Biochemist: The target is a DUF3047 domain-containing protein from Gammaproteobacteria.

Target sequence: MKHPAKAIALTALILTGLPAAATDSSPAERRIDMLRWQERIFKDSTTYRSVMLNQERVLRGEADGSASALYQTLNINLNETPYLHWRWRIERTFGPGLDERSQQGDDYAARVYLIRNGGLAFWRTKAINYVWSSGRPTGTHWDNPYAGRNVQMWAVDSGDEGAGEWHSHTRDIRADWREAFGEDIDSLDGLAVMTDSDNTGMMIRAWYADIRFSSNP

Starting minibinder: MKGFDFSKYVYDADDPEQAEAFNEVYLDALATENPTVESVKEEYPSIKDGIVSFILLVADIPKDQVAQ

Structural biologist: All structures and outcomes here are computed predictions of the interface, not measurements.

Biochemist: The first round makes the binder substitution N23Y. How does its predicted affinity compare with the starting design's?

Structural biologist: It is predicted to outperform the start and becomes the current lead. In the first helix, N23 touches the target's F122, while tyrosine also reaches W123. Its ring probably covers more of this aromatic patch.

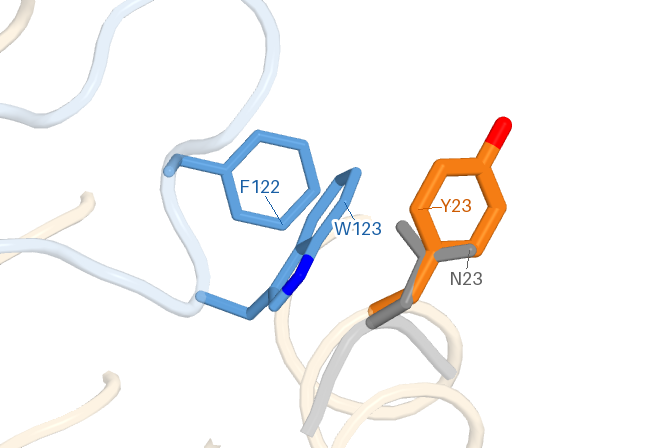
N23Y beside target F122 and W123, with the old side chain gray, the new one orange and target residues blue. In every panel, a dashed line is a polar contact in that particular model; the text counts only contacts that most of the models share.

Biochemist: Does the variant with K48Q, D60W and I61T bind more tightly than the current lead?

Structural biologist: No, it is predicted to fare far worse, with no reliable binding arrangement. In the lead, K48 hydrogen-bonds to target Q103, D60 forms a salt bridge with target R40, and I61 nestles against target residues including Y71 and I115. Any of these changes could be responsible.

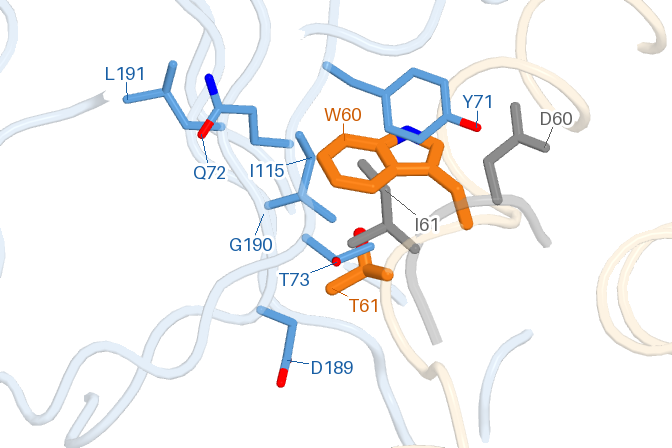
D60W and I61T laid onto the earlier pose, near target Y71, T73, I115 and D189.

Biochemist: Is the interaction likely to be reinforced by D60L alone?

Structural biologist: No, likely undermined severely, and the binder's placement becomes uncertain. D60, in the third helix, lies against target Y71 and pairs with R40. Leucine is similar in size but uncharged, which suggests that the salt bridge matters.

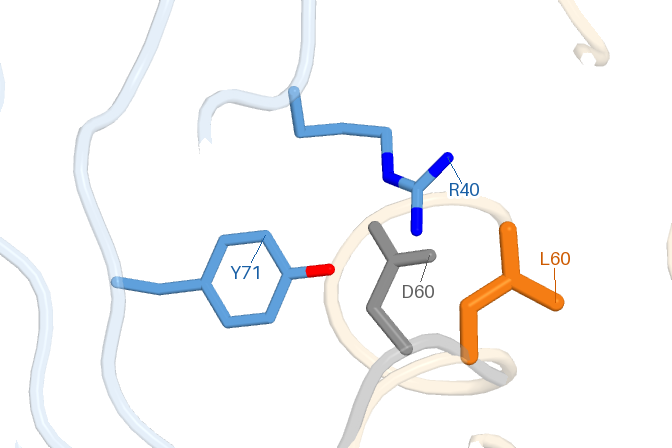
D60L beside target R40 and Y71.

Biochemist: Does V58A leave the target bound more firmly?

Structural biologist: No, less firmly in the prediction. Alanine keeps this third-helix position's backbone hydrogen bond to target N117 but loses valine's contact with T125. The smaller side chain probably leaves a gap. Binder D14 also loses its salt bridge to target R124.

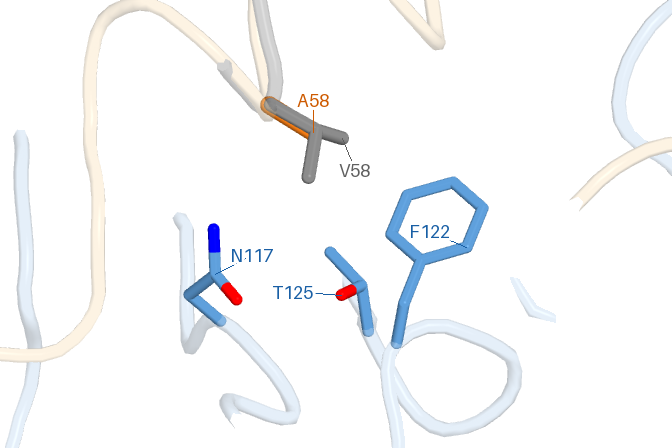
V58A near target N117, F122 and T125.

Biochemist: How do V10I, Y23H and K63R together compare with the current lead?

Structural biologist: Predicted affinity matches closely, so the lead stays. Binder position 10 trades target P145 for Y146. H23 gives up W123 but hydrogen-bonds to the backbone of F122, and R63 preserves lysine's salt bridge to target D189. Gains and losses may cancel.

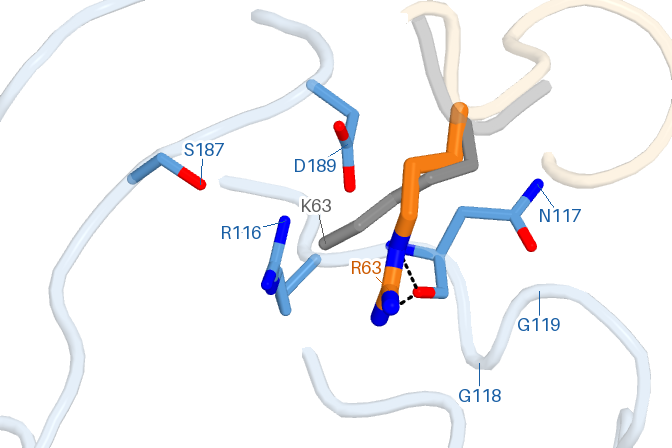
K63R near target R116, N117 and D189.

Biochemist: Do S53V, D60T and K63H, all in the third helix, tighten binding?

Structural biologist: No, the prediction is far worse, without a dependable pose. In the lead, S53 touches target F42, while D60 and K63 pair with target R40 and D189. Losing D60's charge could be enough, judging by D60L, but the other substitutions may contribute.

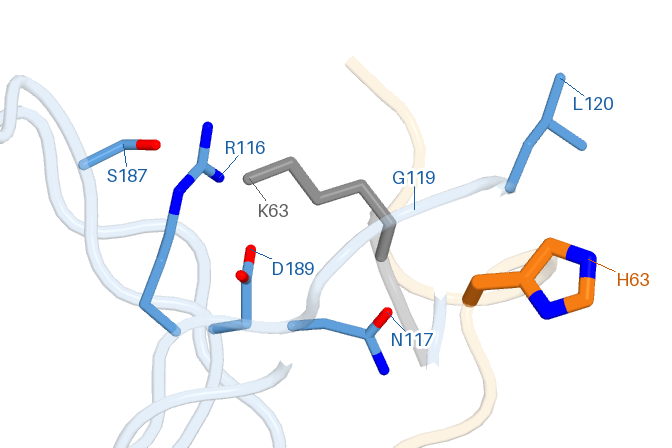
K63H near target R116, N117 and D189.

Biochemist: Are F22L, Y26E and F54Y likely to reinforce the interaction?

Structural biologist: No, they likely undermine it badly, and no trustworthy complex emerges. The lead's F22 and Y26 rest against target F122, and its F54 against A147 and V151. Removing rings and adding polar groups may spoil these hydrophobic contacts, though no single substitution can be blamed.

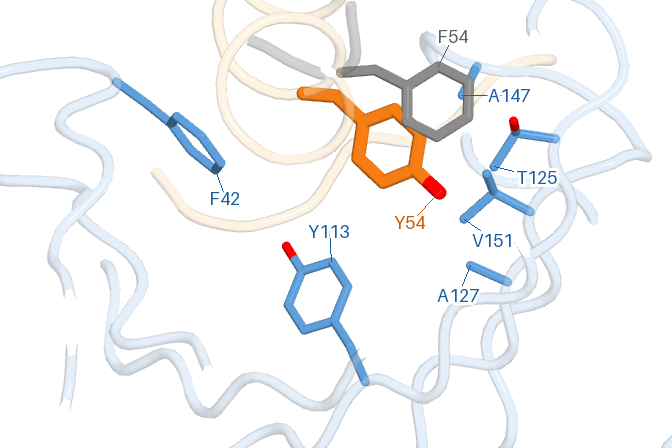
F54Y laid onto the earlier pose, near target T125, A147 and V151.

Biochemist: I'm curious whether P62Y leaves the target held more firmly.

Structural biologist: Yes, more firmly by prediction, and it joins N23Y in the current lead. Proline only grazes the target, whereas tyrosine lies against the loop residues G119 and L120. The pose shifts, and binder Y26 engages that loop too, hydrogen-bonding to the backbone of G119. The added coverage probably helps, and removing proline may also steady the third helix.

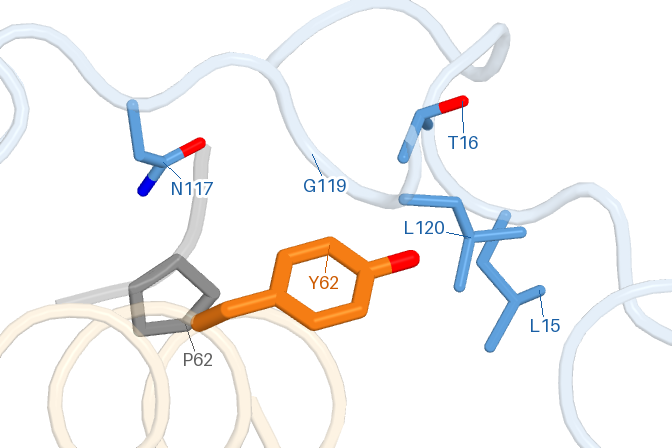
P62Y near target N117, G119 and L120, with the old binder laid onto the new pose.

Biochemist: How does affinity compare with the loop substitutions Y11R, A13W and P35Y?

Structural biologist: It is predicted to fall short, so the lead stands. Y11 touches target F122 and A147 and makes a backbone hydrogen bond with Y146, but arginine finds no lasting contact. W13 takes over F122 and A147, perhaps compensating partly, while Y35 keeps the backbone bond to target R40. Binder D14 also loses its salt bridge to target R149.

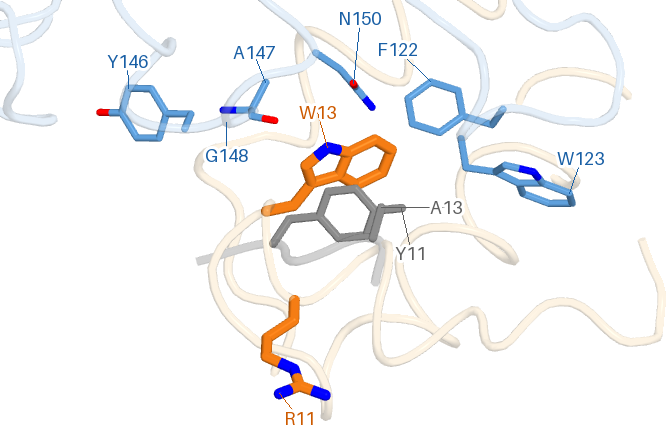
Y11R and A13W near target F122, W123, Y146 and A147, with the old binder laid onto the new pose.

Biochemist: Does the variant with V25E, E43W and Q65K bind more tightly?

Structural biologist: No, it comes out far worse in the prediction, which cannot place it confidently. In the lead, V25 and E43 have no consistent target contact, while Q65 hydrogen-bonds to target N117 and D189. Lysine might disrupt those bonds, or the other changes might disturb the binder's fold. The contacts don't settle it.

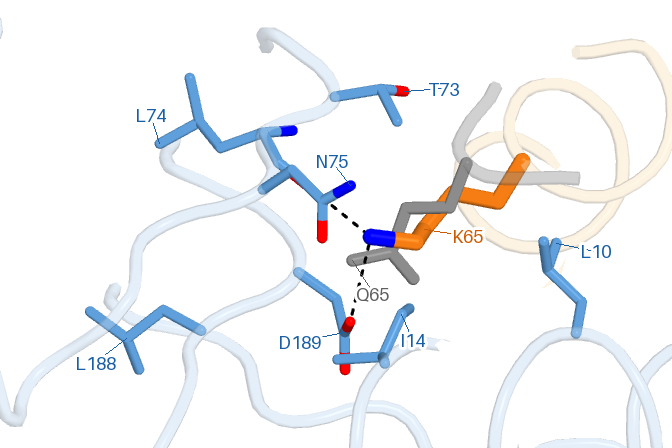
Q65K near target T73, L74 and D189.

Biochemist: Is P45K likely to strengthen the interaction?

Structural biologist: No, it is likely left as is, and the lead keeps proline. Neither residue makes lasting target contact from this binder loop, which probably explains the tolerance.

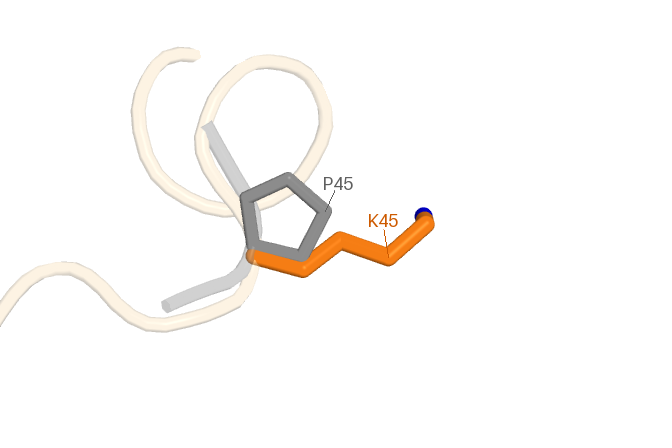
P45K, with no target residue close enough to be drawn.

Biochemist: Do F22Y, Y23N and E24D, in the first helix, give a firmer hold?

Structural biologist: Yes, a firmer hold is predicted, and all three enter the current lead. The restored N23 still touches target W123, as tyrosine does, and adds hydrogen bonds to the backbone of L120 and F122. Y22 just brushes F122, and D24 has no persistent contact. Asparagine may suit the shifted pose better than the original one, but its effect isn't isolated.

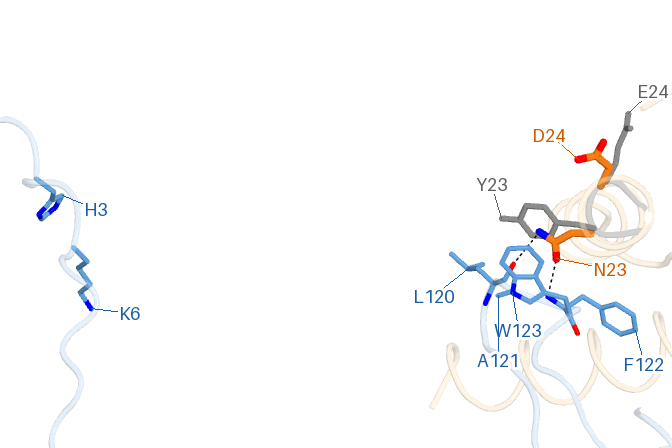
Y23N and E24D near target L120, A121, F122 and W123.

Biochemist: How does Y11A compare with the current lead in affinity?

Structural biologist: It is predicted to fall far short. Alanine loses the contacts with target F122 and A147, and even the backbone bond to Y146. Binder Y9 and V10 now meet target W123, evidently without compensating. Since arginine also loses contact here, the ring probably anchors this binder loop.

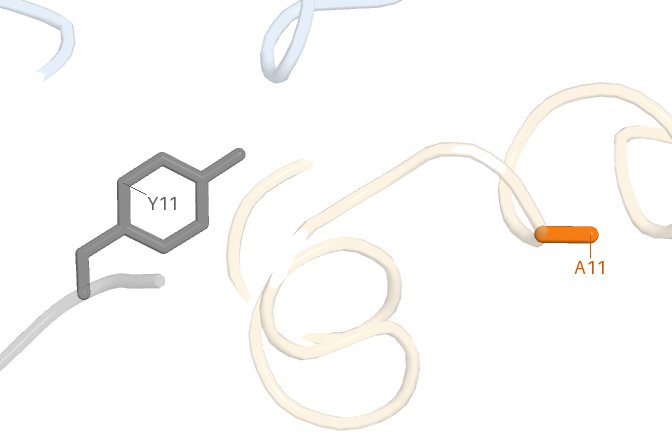
Y11A, with the old binder laid onto the new pose and no target residue close enough to be drawn.

Biochemist: Does K48N make binding tighter?

Structural biologist: No, it is predicted to be just as tight, and the lead retains lysine. Both side chains touch target Y146 from a binder loop, so the positive charge seems dispensable in this pose.

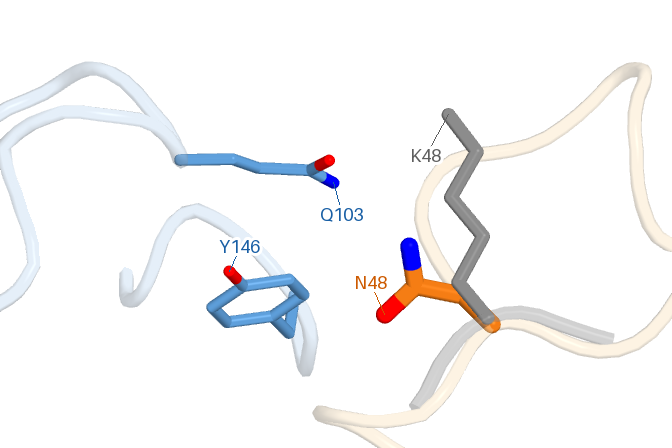
K48N near target Q103 and Y146.

Biochemist: Are D14E, I55R and D64E likely to reinforce the interaction?

Structural biologist: No, they likely weaken it greatly. Yet E14 keeps the salt bridge to target R149, R55 still touches F122, and E64 retains hydrogen bonds to Q38 and T73. Elsewhere, binder Y11, A13 and I51 lose hydrophobic contacts. Arginine may fit poorly where isoleucine sat, but the contacts don't clearly explain so large a drop.

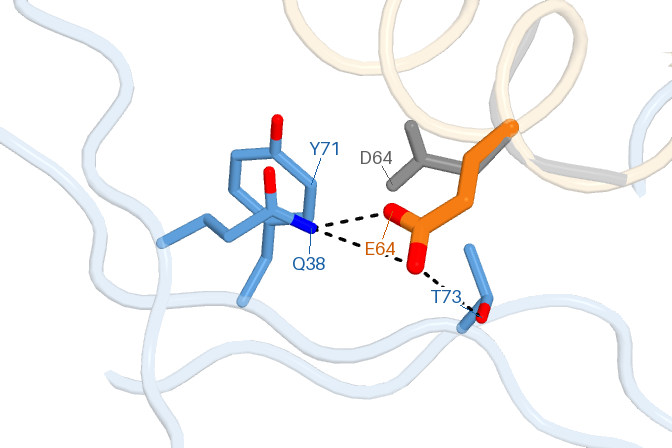
D64E near target Q38, Y71 and T73.

Biochemist: Which design is best overall?

Structural biologist: The lead from round twelve, with a confidently modelled interface and predicted binding far better than the start's. It carries F22Y, E24D and P62Y, with position 23 back to asparagine.

Final sequence: MKGFDFSKYVYDADDPEQAEAYNDVYLDALATENPTVESVKEEYPSIKDGIVSFILLVADIYKDQVAQ

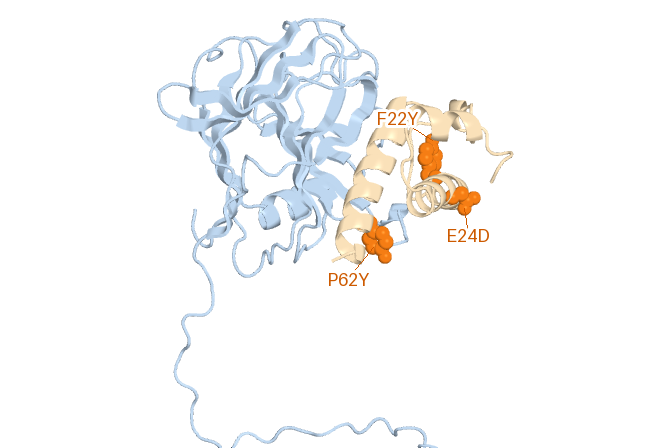
The final complex, with the target pale blue, the binder pale orange and side chains that differ from the start as orange spheres.

Biochemist: What does this target want from a binder?

Structural biologist: The predictions favor hydrophobic coverage with well-placed polar partners. On the binder's third helix, F54, I55 and V58 meet target F122, while L57 and I61 lie against Y71 and I115. Single substitutions support an acidic residue at binder position 60 facing target R40, more bulk than alanine at 58, and tyrosine at 11 and 62.

Along the target loop from G119 to W123, binder Y26 and N23 combine side-chain contact with hydrogen bonds to the backbone, although the preference at 23 seems to depend on context. Binder D14 pairs with target R149, and D64 and Q65 add hydrogen bonds, but none is tested alone.

Positions 45 and 48 tolerate the changes tried. The predictions argue against removing D60's charge, shrinking V58 or stripping away Y11's ring.